Engineer: The target is a transcriptional regulator from Accumulibacter sp., with the sequence: MNWPSLIQDLIGSGLTQAQIAARVDTGQSHISELYRGGRKQPGWSLGERLISLHRERCGKTEQAAA

The starting antibody Fv, numbered sequentially along each chain, is: VH: QVQLVQSGAEVKKPGSSVKVSCKASGGTISGSTISWVRQAPGQGLEWMGWIDPDDGVTNYAQKFQGRVIITADESSNTAYMELNSLKSEDTAVYYCAKRGYSSSYLSGKPGVGGFGIWGQGTMVTVSS VL: DIVLTQTPLSLPVSLGDQASISCRSSQSLVYEGGVTWFHWYLQKPGQSPKLLIYKVSNRASGVPDRFSGSGSGTDFTLKISRVEAEDLGVYFCSQNHPDLPYTFGAGTKLELK

The predicted pose of the binder on its target:
Amino acid sequence: MNWPSLIQDLIGSGLTQAQIAARVDTGQSHISELYRGGRKQPGWSLGERLISLHRERCGKTEQAAA
Amino acid sequence: QVQLVQSGAEVKKPGSSVKVSCKASGGTISGSTISWVRQAPGQGLEWMGWIDPDDGVTNYAQKFQGRVIITADESSNTAYMELNSLKSEDTAVYYCAKRGYSSSYLSGKPGVGGFGIWGQGTMVTVSS
Amino acid sequence: DIVLTQTPLSLPVSLGDQASISCRSSQSLVYEGGVTWFHWYLQKPGQSPKLLIYKVSNRASGVPDRFSGSGSGTDFTLKISRVEAEDLGVYFCSQNHPDLPYTFGAGTKLELK
Repeated sequence: MNWPSLIQDLIGSGLTQAQIAARVDTGQSHISELYRGGRKQPGWSLGERLISLHRERCGKTEQAAA
Repeated sequence: QVQLVQSGAEVKKPGSSVKVSCKASGGTISGSTISWVRQAPGQGLEWMGWIDPDDGVTNYAQKFQGRVIITADESSNTAYMELNSLKSEDTAVYYCAKRGYSSSYLSGKPGVGGFGIWGQGTMVTVSS
Repeated sequence: DIVLTQTPLSLPVSLGDQASISCRSSQSLVYEGGVTWFHWYLQKPGQSPKLLIYKVSNRASGVPDRFSGSGSGTDFTLKISRVEAEDLGVYFCSQNHPDLPYTFGAGTKLELK
């Protein structure tokens, strides 16, 4: 999973990092850490909630790009 | 492709209020935030605030805090901006604009993030 | 709030000229994740603004490759390699990180000499 890219999509849709954290029931510092990248990974449950949020948010709307 | 269609031009007296609508067609209003941006005649663009239609959360520019109310109604696929206590300096074209995105997570393509979709604008004239 | 300062405010050109527009932000736009939420818009007379370049250097759909964006940190540039009549209008830079108030530059009017 490319967690920085997943979080980038959520931010691109207009969510703040605090909003992402609240929606997936975690601390904002965890979202910030995942967004900065490297080899950090969420636990299974948080990872599933992030993937679910991304699908709900980014799977509903599509905009022409580049 | 999502299109944003705004309500028609308004002429208002000082001290009154205006409510401008912004209806999405060809897609949903949800999934990214909608901003309201105004442009006084001959002037630049001024961001007023955004709403996230998914949960109703708003963020207003400090200049408009207390005078602007932004709402969204997913059942009608419409966002609204209400500006109260109108003054002559509120004369402007009011735009709704939606952050665009394209998921790059699974495909590697970059997301958008800018205002990819704009309404046609609504002229609000405030005069005595 | 982040102030975006565009230069020049008016840019007279002949068709076929190269054009360059600068936008400077009052603070660095480098944030977590390495993405800069900085964009360029073109507004033609009587029309809504239209997204031209997003995230510094990516052309929006339908934008010709004569348009290019570059920059980082506080300094950003939009270039047009050969100006055509359809390129005339007012160019705005913008930043819209969701954690911050969104702001626009004052605009640069690209017009014929």

All structures and effects on binding here are computed predictions, not laboratory measurements.

In the first trial, would heavy Tyr101Asn disrupt binding to the target?

Analyst: Yes, binding is predicted to suffer. In CDR-H3, the tyrosine rests against target Cys58 and shares a backbone hydrogen bond with target Gln63. The asparagine variant has no reliable pose, perhaps because a small polar side chain cannot replace the ring's packing. The starting design remains the parent.

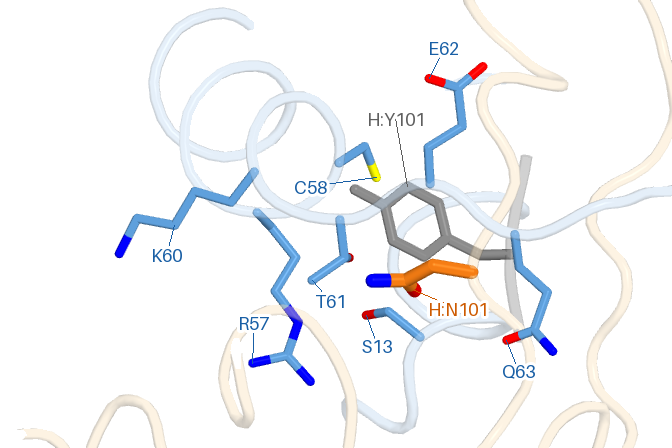
Heavy Tyr101Asn is laid onto the parent's pose near target Cys58 and Gln63, with the old side chain gray, the new one orange and target residues blue. Each close-up shows one of several predicted models, with close polar atoms joined by dashes; some don't hold up in repeat predictions, and the text doesn't count them.

Engineer: In what direction, if any, would heavy Asp55Trp move binding?

Analyst: Upward, by prediction, so this becomes the parent. The CDR-H2 aspartate forms a salt bridge with target Arg23, whereas tryptophan lies across target Leu15, Arg23, Leu53 and Arg57. Heavy Asp52 also loses its bridge to Arg23, while heavy Asp54 gains one to target Lys60, and heavy Ser104 and Tyr105 gain hydrogen bonds to target Ser5. Covering the leucines and the arginines' long side chains with a broad ring seems worth more than the lost charge pairs.

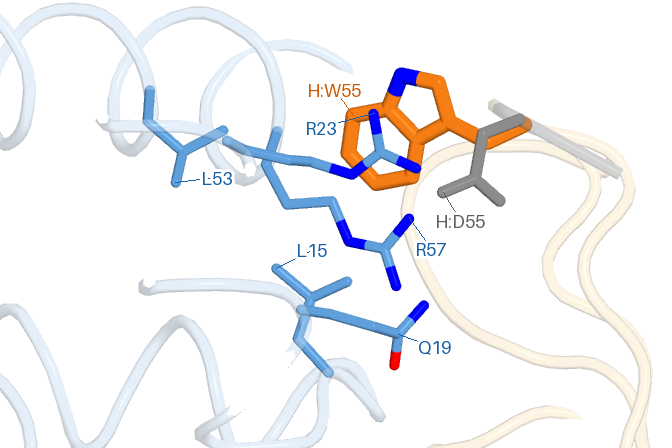
Heavy Asp55Trp is shown with target Leu15, Arg23, Leu53 and Arg57.

Engineer: Is the heavy Gly116Arg variant predicted to be the better binder here?

Analyst: No, it is predicted to be comparable, and the parent stays. Neither residue at this CDR-H3 position keeps steady contact with the target. Elsewhere, heavy Trp50 meets target Thr16, while hydrogen bonds to target Ser5 and Gln17 drop away, shifts that may roughly cancel.

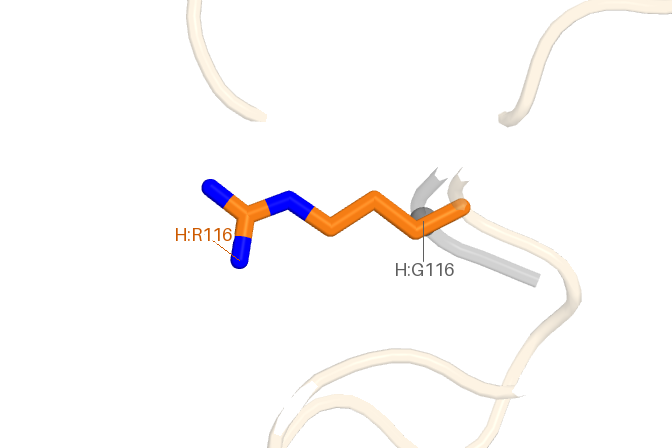
Heavy Gly116Arg is shown with no target residue close enough to draw.

Engineer: Would heavy Lys98Thr disrupt binding?

Analyst: Yes, the predicted disruption is severe, so lysine stays. It sits at the base of CDR-H3 with no lasting target contact, yet the threonine variant cannot be placed with confidence. The contacts do not explain this, though lysine might support the loop's shape.

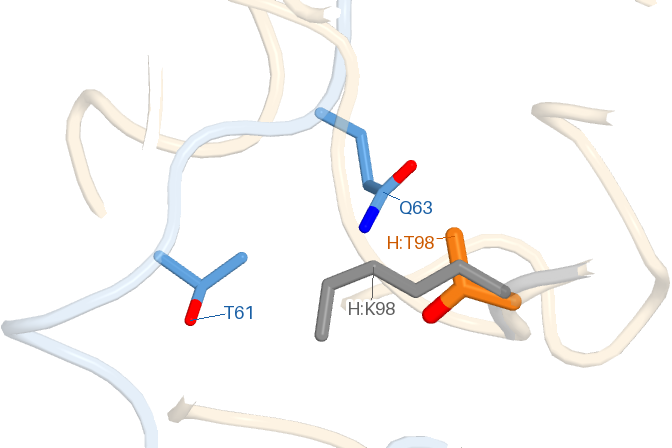
Heavy Lys98Thr is overlaid on the parent's pose with target Thr61 and Gln63.

Engineer: Which way, if at all, would light Gly33Glu move binding?

Analyst: Sharply downward in the prediction, and the edit is dropped. This CDR-L1 glycine only grazes target Tyr35 and Arg36, and with glutamate no dependable pose emerges. An acid near an arginine can look attractive, but the loop may need glycine's flexibility, or may tolerate a second negative charge beside light Glu32 poorly.

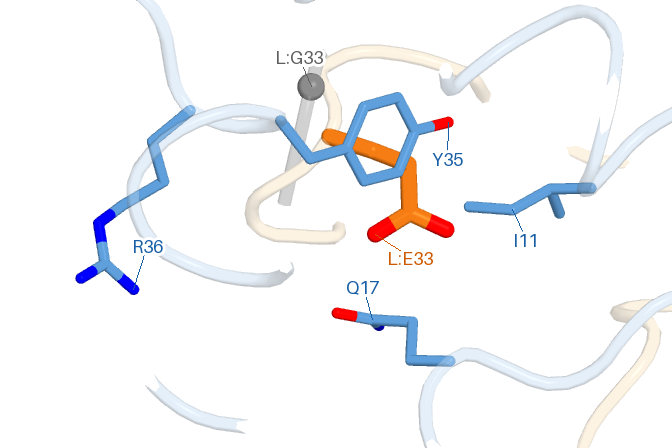
Light Gly33Glu is laid onto the parent's pose near target Tyr35 and Arg36.

Engineer: Is heavy Val112Asn predicted to give the better binder?

Analyst: No, it is predicted to be far worse, so the parent stands. The CDR-H3 valine has no persistent target contact in the parent, and the variant's placement is uncertain. Contacts offer no explanation; a nonpolar side chain here could help organize the loop.

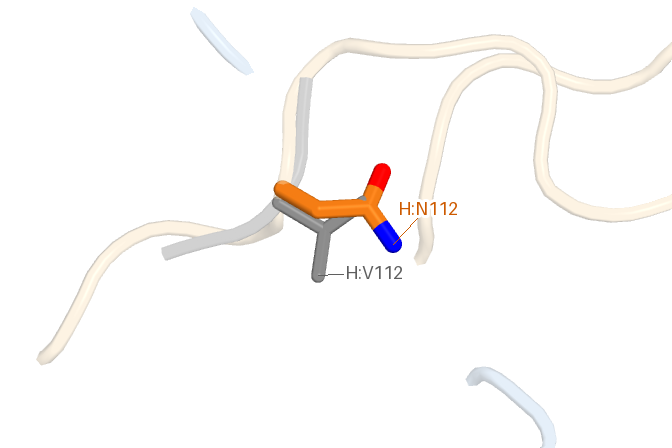
Heavy Val112Asn is overlaid on the parent's pose, with no target residue near enough to show.

Engineer: Would light Glu32Gly disrupt binding to the target?

Analyst: No, it is predicted to enhance binding, and it is carried forward. The CDR-L1 glutamate hydrogen-bonds to target Gln17 and Ser32, leans on target Tyr35 and Arg36, and forms a salt bridge with that arginine. Glycine merely brushes Arg36, and the heavy chain's hydrogen bonds to target Ser5 also go. However, light Trp37 gains a hydrogen bond to target Tyr35, and light Asp99 settles against target Gln17. Removing the side chain may let these neighbors fit better, and exposed polar contacts often earn little because water competes for them.

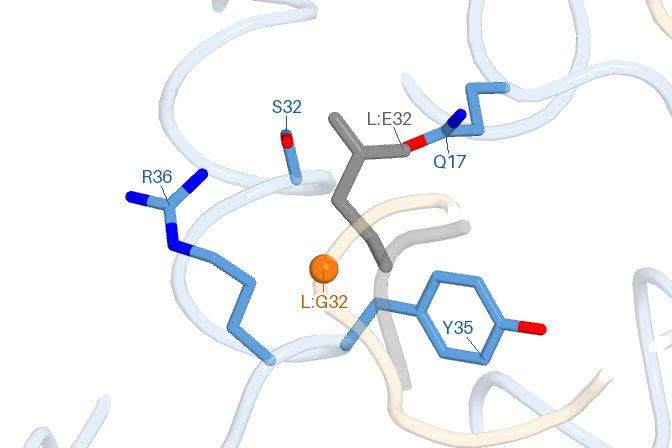
Light Glu32Gly is shown with target Gln17, Ser32, Tyr35 and Arg36.

Engineer: In what direction, if any, would heavy Gly31Tyr move binding?

Analyst: Upward, as modelled, making this the new parent. The CDR-H1 backbone keeps its hydrogen bond to target Arg57, and the added ring lies against target Arg57 and Lys60. Heavy Trp50 also picks up target Thr16, while light Trp37 leaves target Gln8. The benefit plausibly comes from aromatic packing along those long basic side chains.

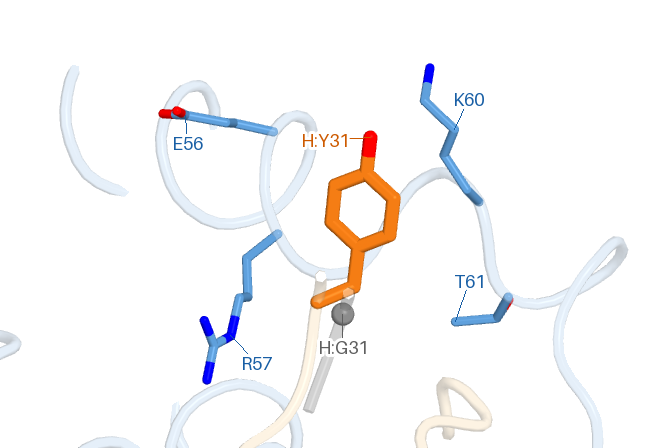
Heavy Gly31Tyr appears beside target Glu56, Arg57, Lys60 and Thr61.

Engineer: Is the light Pro98Ile variant predicted to bind better?

Analyst: No, it is predicted to bind much worse, and proline stays. In CDR-L3, the proline nestles against target Ile11, Gly14, Leu15 and Thr16, whereas isoleucine yields no trustworthy pose. Both are nonpolar, so the compact ring and its restraint on the backbone probably matter more than hydrophobicity alone.

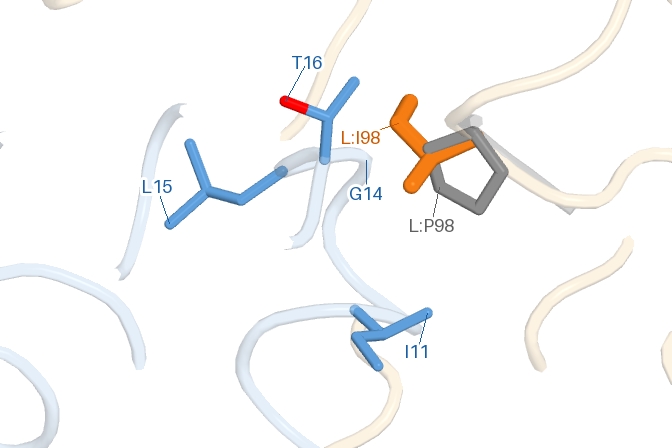
Light Pro98Ile is laid onto the parent's pose with target Ile11, Gly14, Leu15 and Thr16.

Engineer: Would heavy Gly100Ser disrupt binding?

Analyst: No, predicted binding looks undisturbed, though the edit is not adopted. This CDR-H3 glycine skims target Gly12 and Ala66, and serine skims only Gly12. Heavy Arg99 and Tyr101 gain contact with target Ser13, while heavy Tyr31 loses target Lys60. There seems to be room for a small side chain, but little for it to do.

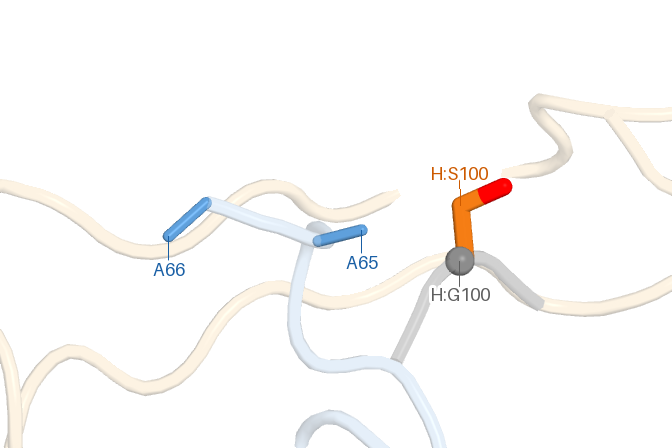
Heavy Gly100Ser is shown near target Ala65 and Ala66.

Engineer: Which way, if at all, would heavy Arg99Tyr shift binding?

Analyst: Steeply downward, by prediction, so arginine is retained. From CDR-H3, it hydrogen-bonds to the backbone of target Ile11 and Gly12. Tyrosine lies along target Gly12, Ser13 and Gly14 without those bonds. Heavy Trp55 also loses target Leu15 and Leu53, and light Asp99 loses its packing against target Gln17. Arginine can donate hydrogen bonds to neighboring carbonyls at once, which likely anchors the wider interface.

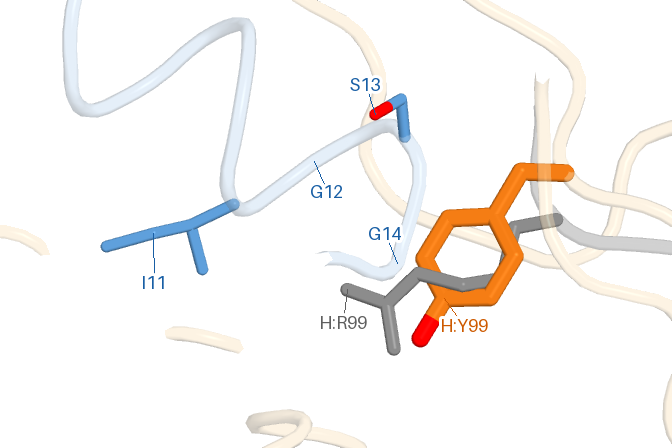
Heavy Arg99Tyr appears with target Ile11, Gly12, Ser13 and Gly14.

Engineer: Is the heavy Ser103Pro variant predicted to be the better binder?

Analyst: No, it is predicted to be about equal, leaving the parent unchanged. The CDR-H3 serine hydrogen-bonds to target Asp9, while proline instead touches target Cys58, Thr61 and Glu62. Light Trp37 and Lys55 gain contact with target Gln8, and heavy Leu106 parts from target His54. The new contacts appear to offset the lost ones.

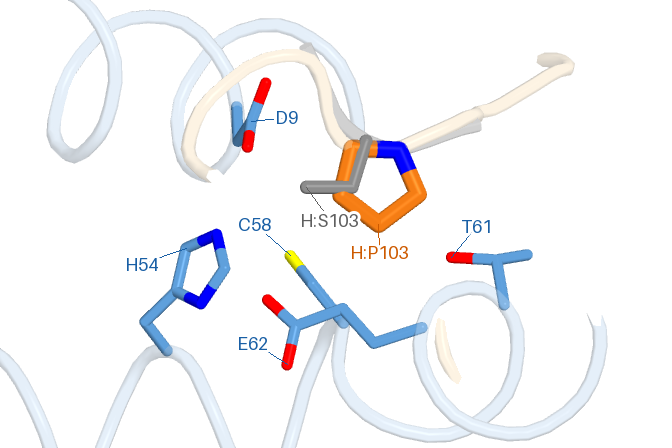
Heavy Ser103Pro is shown with target Asp9, His54, Cys58, Thr61 and Glu62.

Engineer: Would heavy Thr33Ser disrupt binding to the target?

Analyst: No, binding looks unaffected in the prediction, and the parent keeps threonine. Either residue at this CDR-H1 position forms a backbone-to-backbone hydrogen bond with target Ser13. Serine lacks threonine's methyl group and loses the contact with target Gly14, which apparently contributes little.

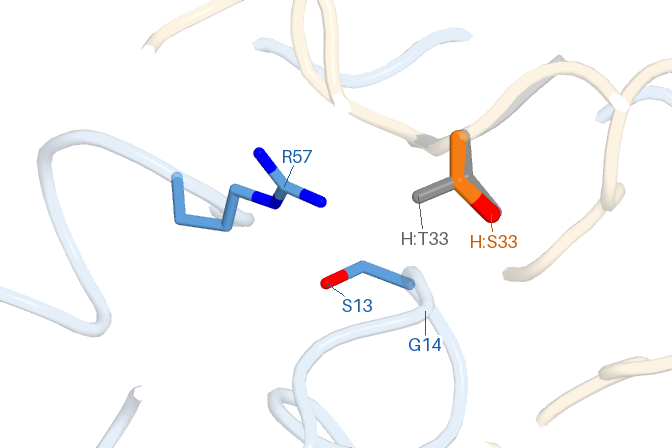
Heavy Thr33Ser appears beside target Ser13, Gly14 and Arg57.

Engineer: In what direction, if any, would heavy Trp55Asp move binding?

Analyst: Downward, as computed, so tryptophan stays. This reversal in CDR-H2 restores the salt bridges from heavy Asp55 and Asp52 to target Arg23, but gives up the ring's cover of target Leu15, Arg23, Leu53 and Arg57. That supports the inference that this patch rewards broad packing over extra charge pairing.

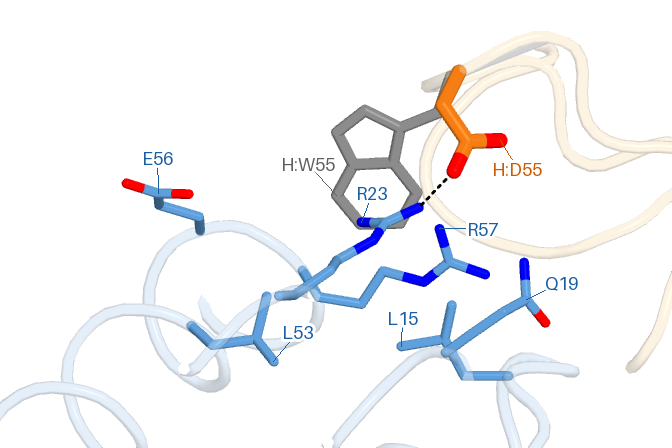
Heavy Trp55Asp is shown among target Leu15, Arg23, Leu53 and Arg57.

Engineer: Is heavy Gly113Lys predicted to give the better binder?

Analyst: No, it is predicted to be far worse and is set aside. The CDR-H3 glycine hardly reaches target Gly12, whereas lysine presses against it, and the light chain gains contacts with target Gln8 and Ile11. But heavy Arg99 loses its hydrogen bond to the target Ile11 backbone, and light Asp99 no longer rests on target Gln17. Added bulk and positive charge may unsettle the arginine anchor.

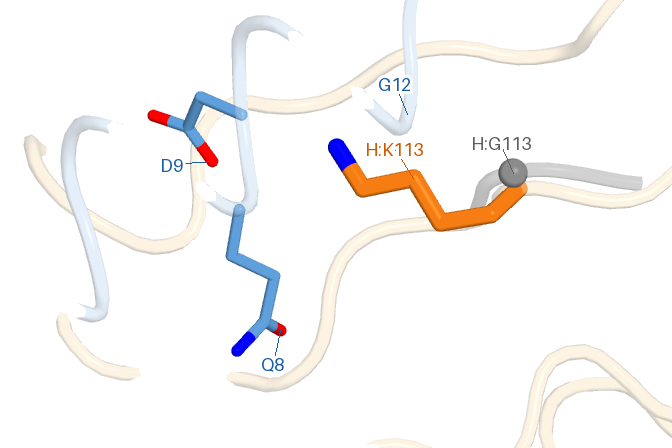
Heavy Gly113Lys appears with target Gln8, Asp9 and Gly12.

Engineer: Would heavy Tyr31Asp disrupt binding?

Analyst: Yes, predicted binding is badly disrupted, and the parent stands. The CDR-H1 tyrosine lies against target Arg57 and Lys60, with its backbone bonded to Arg57, while aspartate gives no convincing pose despite its complementary charge. Losing the ring may not be the whole cause, since glycine supports a pose here. Another acid near heavy Asp52 and Asp54 might itself be unfavorable.

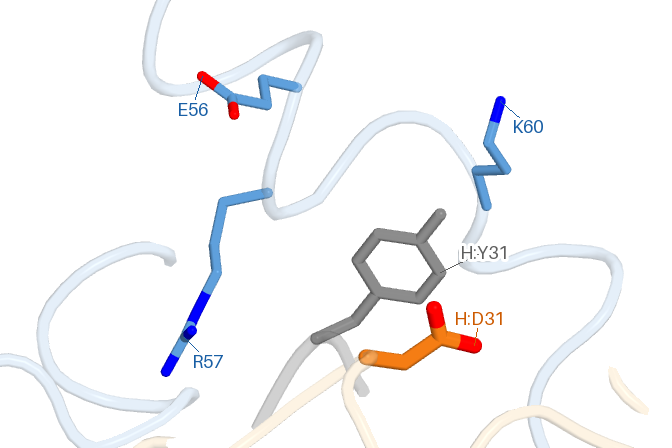
Heavy Tyr31Asp is overlaid on the parent's pose near target Glu56, Arg57 and Lys60.

Engineer: Which design is best overall?

Analyst: The one carrying heavy Asp55Trp, light Glu32Gly and heavy Gly31Tyr. It is predicted to bind far better than the start, and its interface is modelled with confidence. Its sequence is: VH: QVQLVQSGAEVKKPGSSVKVSCKASGGTISYSTISWVRQAPGQGLEWMGWIDPDWGVTNYAQKFQGRVIITADESSNTAYMELNSLKSEDTAVYYCAKRGYSSSYLSGKPGVGGFGIWGQGTMVTVSS VL: DIVLTQTPLSLPVSLGDQASISCRSSQSLVYGGGVTWFHWYLQKPGQSPKLLIYKVSNRASGVPDRFSGSGSGTDFTLKISRVEAEDLGVYFCSQNHPDLPYTFGAGTKLELK

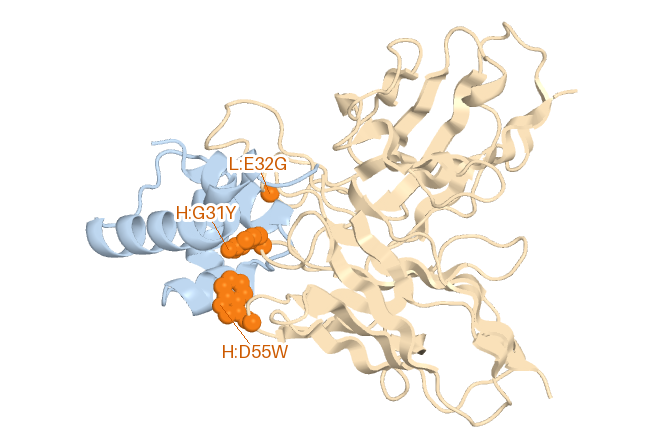
The final complex shows the target in pale blue and the binder in pale orange, with side chains that differ from the start as orange spheres.

Engineer: What does this target want from a binder?

Analyst: The predictions favor a close fit around target Ile11 through Thr16, with heavy Arg99 donating hydrogen bonds to the backbone and light Pro98 supplying a compact ring. Heavy position 33 binds through its own backbone, so threonine or serine serves.

Around target Arg57, they favor aromatics: tryptophan at heavy 55, reaching target Leu15 and Leu53, and tyrosine at heavy 31. Heavy Asp52 and Asp54 supply salt bridges to that arginine, while heavy Tyr105 covers the target's N-terminal end and light Trp37 engages target Ile11, Gly12 and Tyr35, though no trial edits these residues. Tyrosine is also preferred to asparagine at heavy 101, and glycine to glutamate at light 32 and 33.

The predictions argue against placing acids at heavy 31, heavy 55 or those light positions simply because a target arginine is near, and against crowding heavy Gly113 with a long charged side chain. They also favor keeping heavy Lys98 and Val112, which lack steady target contacts but may hold the binding loop in shape.